Designing a minibinder for a ThiS family protein from Eubacteriales

Target sequence: MSKIFYYGALREITGRKEEVFDIHDVKGCLASIRVKYGRLAYKEARRSLITLNGISIVSLDNYRTKVKPEDEVRFLTVCGGG

Starting binder: GKKKYNIYFQAYKDKNGNIYITVAIEDKENGKVKFLELELKPSSQSSREIIRKIREFIREVRRILAKIASKSELENFISSLRERIRELLSQ

Modelled complex:
Amino acid sequence: MSKIFYYGALREITGRKEEVFDIHDVKGCLASIRVKYGRLAYKEARRSLITLNGISIVSLDNYRTKVKPEDEVRFLTVCGGG
Amino acid sequence: GKKKYNIYFQAYKDKNGNIYITVAIEDKENGKVKFLELELKPSSQSSREIIRKIREFIREVRRILAKIASKSELENFISSLRERIRELLSQ
């Protein structure tokens, strides 16, 4: 199971600072968020700065980035504008 | 240039009046992201404790950004961060 951390507004939407999911890639993490918390949470998570073990997924394989057990995925929602 | 970074911050007050400030610093060349977070709880912390925590947080942010940002970028970011924190505390 992999650890998920929420920052910004996503922490309020989910009501959690962290949780665990059984996932194998970032798109699977987003799907789990959508199932558990609904479409608003999913949309905010997609817009987020997303990191795997402290590395931005833009520098990896984006949503196809593989996630292993004990990996840490962090979501920081970014405000619109700018 | 060659040292290209993105600096993000989020600052918000939750429904319980707690204030969260997150600064994320992304090194675009290698994708590394550093997270810094400040949590303020005005209902249970004195004004003196809040001011001290803010000063310590700003100092840490300044220390890290001084290594990657120009002097003007640093001062502009710190000014914006201080202003946002002040706005949330006054709500």
């Amino acid at each position: 199971m992999s650890k998920i951390f929420y920052y910004g507004a996503l922490r309020e939407i989910t009501g959690r600072k962290e949780e665990v999911f059984d996932i194998h890639d970032v798109k699977g993490c987003l799907a789990s968020i959508r199932v558990k918390y609904g479409r608003l949470a999913y949309k905010e998570a997609r817009r987020s700065l997303i990191t795997l073990n402290g590395i931005s997924i833009v520098s990896l394989d984006n949503y196809r980035t593989k996630v292993k057990p004990e990996d840490e995925v962090r979501f920081l929602t970014v405000c619109g504008g700018g | 240039g060659k040292k290209k970074y993105n600096i993000y911050f989020q600052a918000y007050k939750d429904k319980n009046g707690n204030i969260y400030i997150t600064v994320a610093i992304e090194d675009k060349e290698n994708g590394k992201v550093k997270f810094l977070e400040l949590e303020l709880k005005p209902s249970s912390q004195s004004s003196r404790e809040i001011i001290r925590k803010i000063r310590e947080f700003i100092r840490e942010v300044r220390r890290i950004l001084a290594k990657i940002a120009s002097k003007s970028e640093l001062e502009n970011f710190i000014s914006s961060l201080r202003e946002r924190i002040r706005e949330l505390l006054s709500q």

All structures and binding changes described here come from computational prediction rather than measurement.

1. Problem: The starting binder is the first baseline. How does it respond to Y12I in strand 1 and K32R in strand 3?

Solution: The variant is predicted to bind much more tightly and becomes the baseline. Binder Y12 lay against target G8 and E12, while the smaller isoleucine keeps only G8. Binder R32 rests on target I55 as the lysine did, and binder Y20 gains contact with target R11. Removing a bulky ring may let the surfaces settle together, though neither replacement is tested alone.

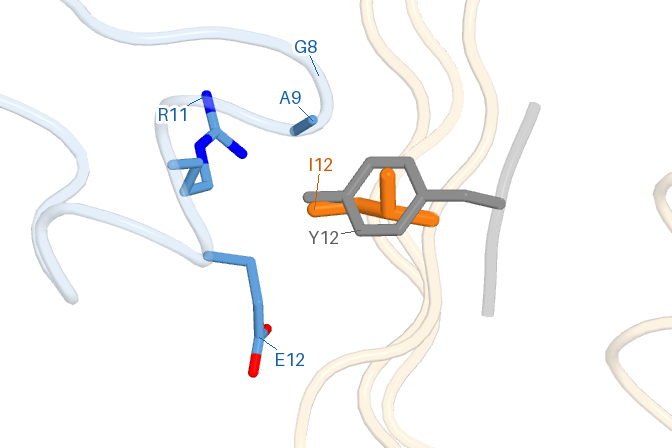
Y12I is shown near target G8, A9, R11 and E12, with the old side chain gray, the new one orange and target residues blue. Only one of the repeated predictions is pictured each time, with dashes for its possible hydrogen bonds; some don't hold up in repeat predictions, and the text doesn't count them.

2. Problem: What follows from Q10S and I12W in strand 1, together with E37V in strand 3?

Solution: The predicted loss is large, and the baseline stays. Binder Q10 lay against target G8 and L76 and hydrogen-bonded to the T77 backbone, whereas serine only grazes this patch. Binder W12 reaches target R11, but binder Y20 loses it. Binder V37 still meets target Y7, yet has no charge to maintain the salt bridge with R11. Both added bulk and lost polar bonds could contribute.

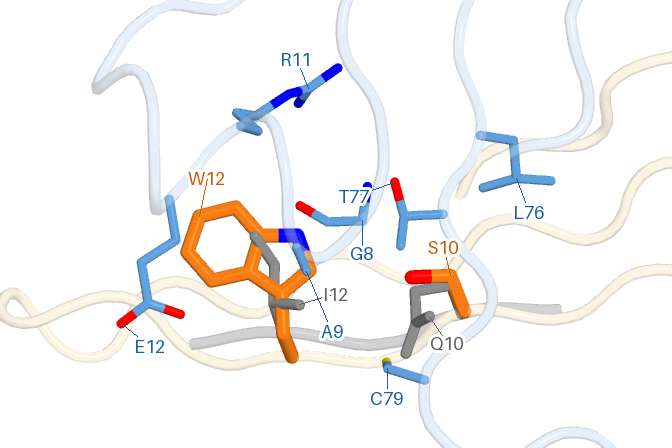
Q10S and I12W are shown with target G8, A9, R11, E12, L76, T77 and C79.

3. Problem: What is the effect of S47R in helix 1, with S44E and A69V in loops?

Solution: The combination is predicted to be neutral and is not kept. None of these binder positions has a lasting contact with the target, before or after, which probably explains why even new charges make little difference.

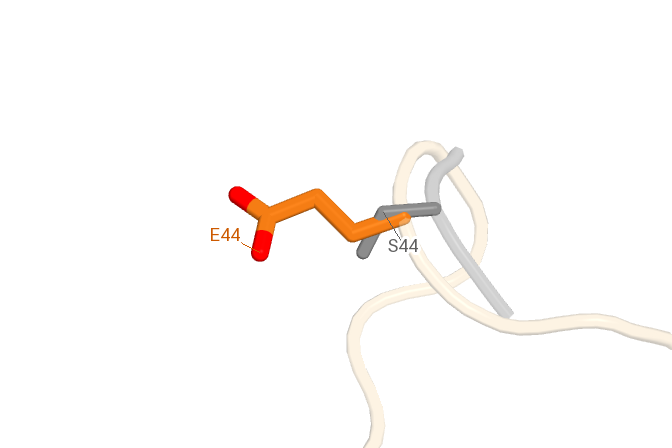
S44E is shown, with no target residue close enough to draw.

4. Problem: How does a variant with N30T in a loop, L65I in helix 1 and E73K in helix 2 fare?

Solution: Predicted binding is essentially unchanged, so the baseline stands. Binder residue 30 brushes target I55 and S59 as either asparagine or threonine. Neither helix position engages the target steadily, so the charge reversal at 73 has no evident partner to attract or repel.

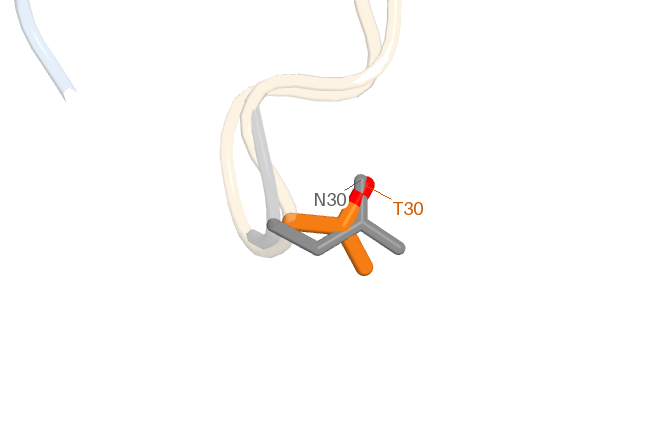
N30T is shown, with no target residue near enough to appear.

5. Problem: What happens when N30T is combined with Q10G in strand 1 and R84T in helix 2?

Solution: This variant outperforms the baseline in silico and replaces it. Binder G10 gives up glutamine's packing and its hydrogen bond to target T77. In exchange, binder F9 packs against target C79 and forms a backbone hydrogen bond with it, while binder I12 reaches target A9. Having no side chain at 10 may let strand 1 approach more closely. Glycine is the likeliest cause, though not an isolated one: N30T was part of a neutral variant, and binder residue 84 makes no steady contact.

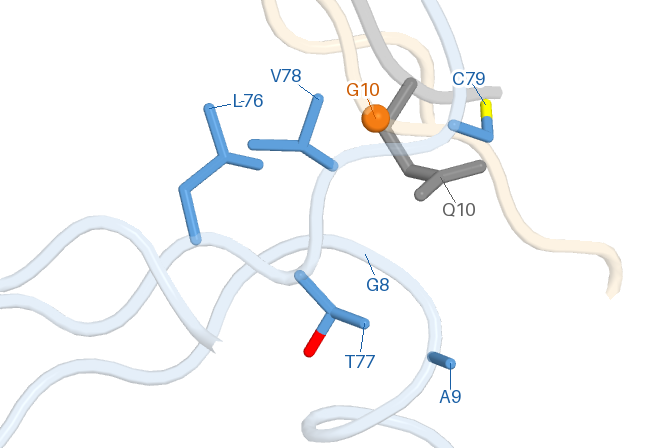
Q10G is shown with target G8, A9, L76, T77, V78 and C79.

6. Problem: What comes of changing two aromatic residues, with Y8A in strand 1 and F35Y in strand 3?

Solution: The prediction shows no real change, and neither replacement is retained. Binder A8 keeps target V78 but no longer reaches L49. Binder F35 lay across target T51, R74 and L76; tyrosine keeps R74, hydrogen-bonds to T51 and loses L76. Binder V33 also loses contact with target S56. The new hydrogen bond may offset the reduced packing.

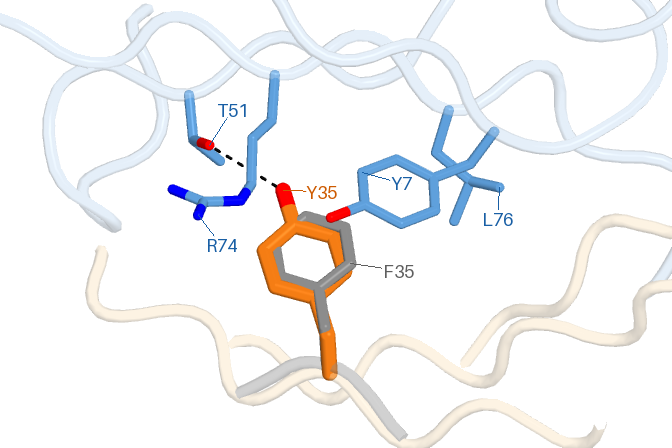
F35Y is shown with target Y7, T51, R74 and L76.

7. Problem: How does the binder take K3Y in a loop, Y8I in strand 1 and V33L in strand 3?

Solution: The variant is predicted to bind far more weakly and is discarded. In the baseline, binder K3 grazes target G82, Y8 covers target L49 and V78, and V33 sits against target T51 and S56 with a backbone hydrogen bond to G54. The variant has no reliably modelled placement, so its contacts cannot explain the result. Leucine might fit poorly where the compact, strand-favoring valine sat, but that is conjecture.

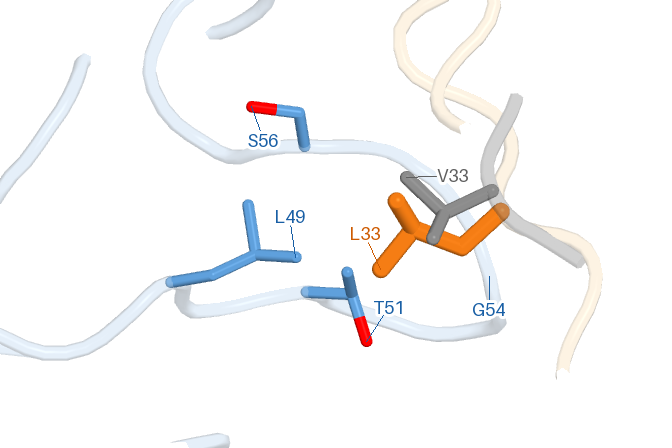
V33L is shown near target L49, T51, G54 and S56, with the variant laid onto the baseline's pose.

8. Problem: What do D14S in strand 1 and F35M in strand 3 do?

Solution: They bring a predicted loss, leaving the baseline in place. Binder residue 14 only skims target E12 in either form, and removing its like charge brings no net benefit here. Binder M35 keeps target R74 and L76 but trades T51 for Y7. A flexible methionine may fill this site less well than a flat ring.

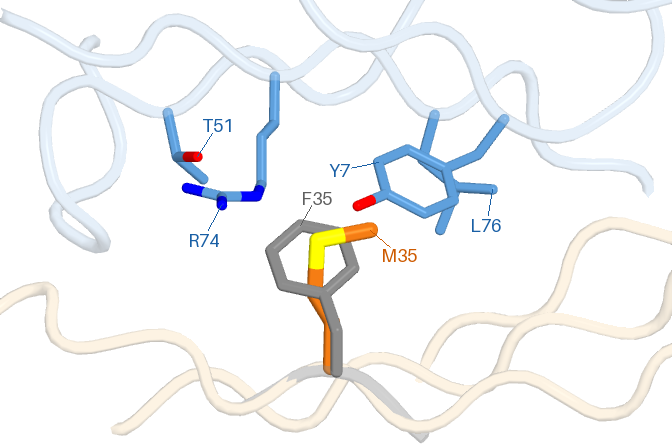
F35M is shown with target Y7, T51, R74 and L76.

9. Problem: What is the result of G10V, Y20D and F35T, one in each strand?

Solution: The set is predicted to be strongly deleterious and is dropped. Binder V10 presses on target Y7, L76, T77 and V78, while binder T22 loses Y7 and L76 and binder I12 loses target A9. Valine may be wedging the surfaces apart. Binder D20 exchanges tyrosine's packing on target R11 and K17 for a salt bridge to R11. Binder T35 holds none of phenylalanine's contacts, probably because it is too short.

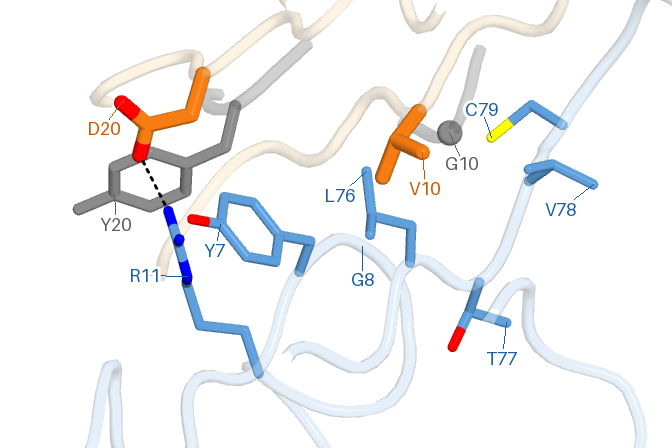
G10V and Y20D are shown with target Y7, G8, R11, L76, T77, V78 and C79.

10. Problem: How does F35Y perform alongside E37M in the same strand and K3L in a loop?

Solution: The variant underperforms in silico, so the baseline holds. Binder Y35 again hydrogen-bonds to target T51 and loses L76, and binder V33 loses target S56. Binder M37 preserves contact with target Y7 but not the salt bridge to R11, and binder L3 loses a faint contact with target G82. Since F35Y appeared in a neutral variant, suspicion falls on the other two, especially as both replacements of E37 accompany predicted losses.

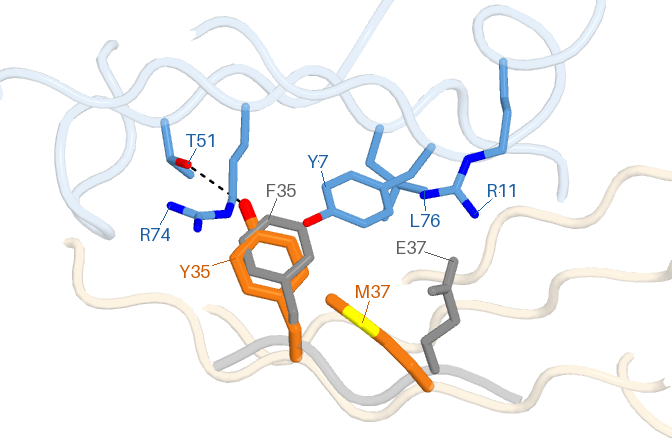
F35Y and E37M are shown with target Y7, R11, T51, R74 and L76.

11. Problem: What happens with Y8F and I12P in strand 1, plus R32E in strand 3?

Solution: Predicted binding weakens sharply, and the variant is set aside. Binder F8 covers target L49 and V78 as tyrosine did. Binder P12 keeps target G8 and A9 but loses E12, and binder E32 still lies on target I55. These small contact changes do not account for so large a drop. Proline, which lacks a backbone NH, may distort the strand, and the charge reversal may also matter.

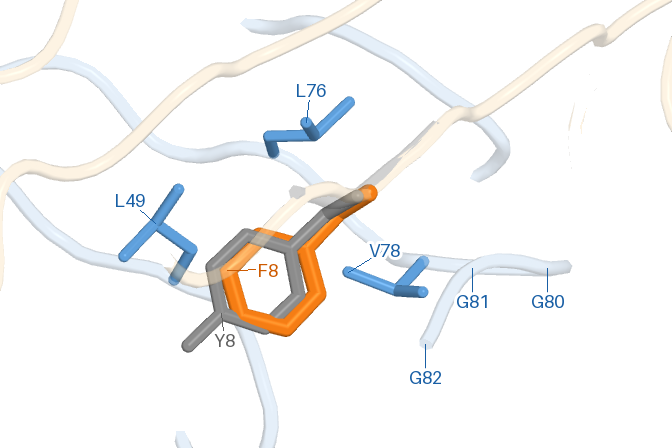
Y8F is shown with target L49, L76, V78, G80, G81 and G82.

12. Problem: What is the effect of A24G in strand 2 with L88I in helix 2?

Solution: The pair is predicted to be deleterious and is not adopted. Binder A24 lightly touches target L49 and L76, glycine only L76, and binder residue 88 has no steady contact either way. Elsewhere, binder I12 shifts from target A9 and E12 to R11, binder F35 gains target L49, and binder V33 loses target S56. Losing the methyl group may leave a small gap or loosen the strand.

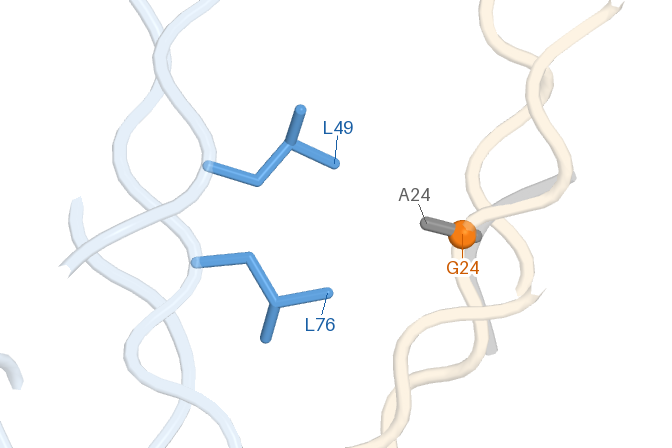
A24G is shown with target L49 and L76.

13. Problem: How do the adjacent strand 1 replacements F9Y and G10S fare?

Solution: The variant is predicted to bind more weakly, and the baseline remains. Binder F9 packs against target C79 and G80 and forms backbone hydrogen bonds with both; tyrosine retains only the bond to C79. Binder S10 no longer brushes target V78 or C79, and binder I12 loses target A9 and E12. Even serine may hold the strand away, although the tyrosine hydroxyl could also be responsible.

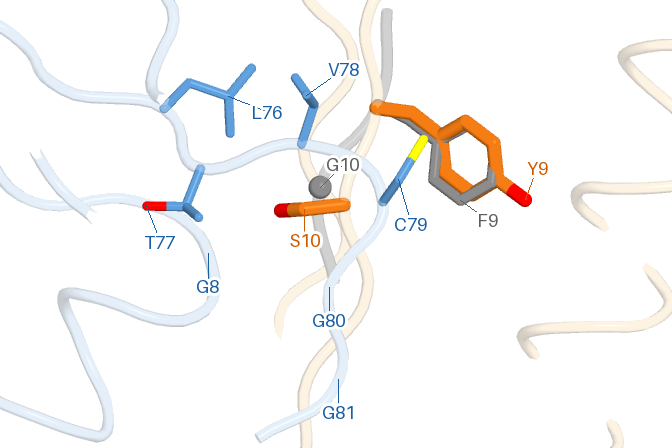
F9Y and G10S are shown with target G8, L76, T77, V78, C79, G80 and G81.

14. Problem: What results from K3L in a loop, D14E in strand 1 and G31S in strand 3?

Solution: The outcome is a predicted loss, so none is carried forward. Binder S31 keeps glycine's backbone hydrogen bond to target S56 and adds a hydrogen bond to S59. However, binder V33 loses target S56, and binder I12 moves from target A9 and E12 to R11. Binder L3 and E14 lose slight contacts with target G82 and E12, respectively. The serine may nudge the strands out of their fit, though its effect is not isolated.

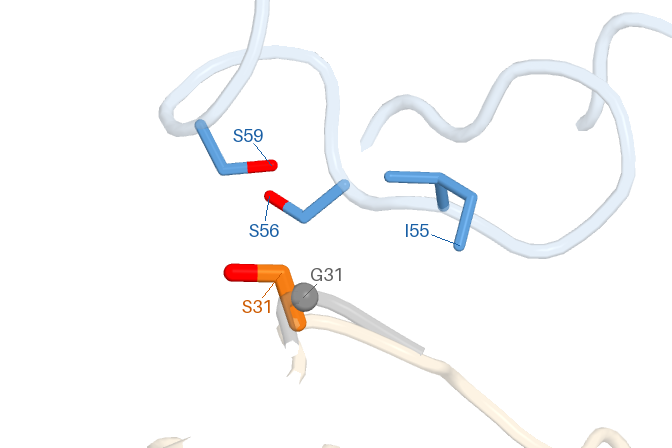
G31S is shown with target I55, S56 and S59.

15. Problem: What do I7L and I12A in strand 1 do together with E60K in helix 1?

Solution: They are predicted to be beneficial, and the variant becomes the baseline. Binder A12 keeps target G8 and E12 and trades A9 for R11, while binder K13 gains a hydrogen bond to target E12 involving the backbone. Binder L7 preserves the backbone bond to target G82, and binder residue 60 still has no steady contact. A smaller side chain at 12 plausibly lets the strand nestle against the target helix, though the other replacements may contribute.

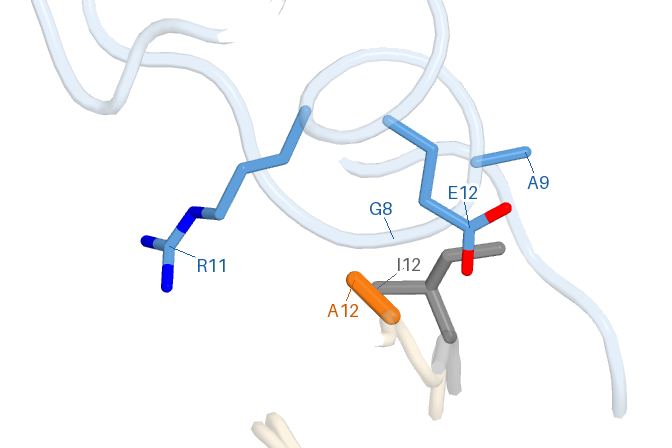
I12A is shown with target G8, A9, R11 and E12.

16. Problem: What follows from the neighboring strand 3 replacements G31T and R32T?

Solution: The variant underperforms badly in silico and is not kept. Binder T31 retains the backbone bond to target S56 and both packs against and hydrogen-bonds to S59. Binder T32 loses arginine's contact with target I55 and merely grazes G54. Binder F9 and F35 gain target G81 and Y7, respectively, but binder E26 and V33 lose target S56, and binder E39 loses its salt bridge to target K17. Added bulk at 31 and shorter reach at 32 may together shift the sheet.

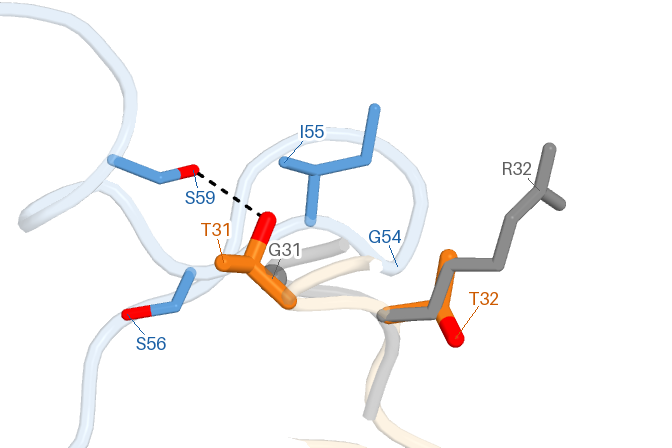
G31T and R32T are shown with target G54, I55, S56 and S59.

The best design overall is variant 15, which carries I7L, Q10G, Y12A, N30T, K32R, E60K and R84T. It has a confidently modelled interface and is predicted to bind much more tightly than the starting binder.

Final sequence: GKKKYNLYFGAAKDKNGNIYITVAIEDKETGRVKFLELELKPSSQSSREIIRKIREFIRKVRRILAKIASKSELENFISSLRETIRELLSQ

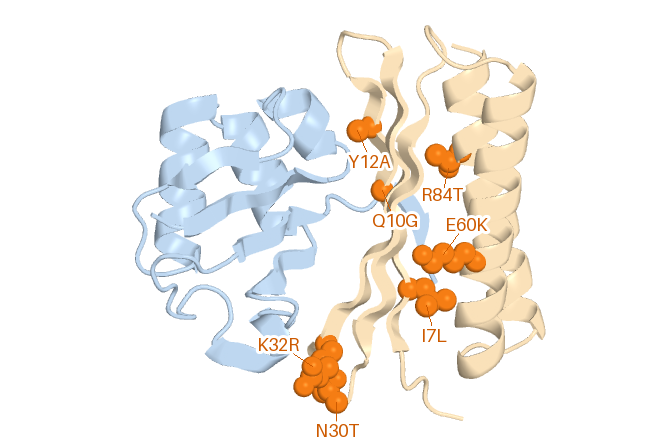
The final complex is shown with the target pale blue, the binder pale orange and side chains that differ from the start as orange spheres.

The predictions favor a binder whose sheet lies close against this target, although these preferences are inferred from combined replacements. In strand 1, backbone hydrogen bonds join binder L7 to target G82 and binder F9 to target C79 and G80. Glycine at 10 and a small nonpolar residue at 12 appear to leave room for that approach. Binder Y8 covers target L49 and V78, though alanine is tolerated alongside F35Y. In strand 2, the favored design keeps Y20 against target R11 and K17, T22 against target Y7 and L76, and alanine at 24.

In strand 3, binder G31 and V33 pair with the target backbone at S56 and G54, helped by a hydrogen bond from binder E26 to S56. The predictions favor a long, positive side chain at 32 over target I55, an aromatic ring at 35 beside target T51, R74 and L76, and glutamates at 37 and 39 opposite target R11 and K17. They argue against adding side chains at 10 or 31, placing a large ring or proline at 12, shrinking residue 35, or removing the charge at 37. The helix positions tested show little sign of mattering, and a new hydrogen bond or salt bridge offers no assured gain when existing contacts are lost.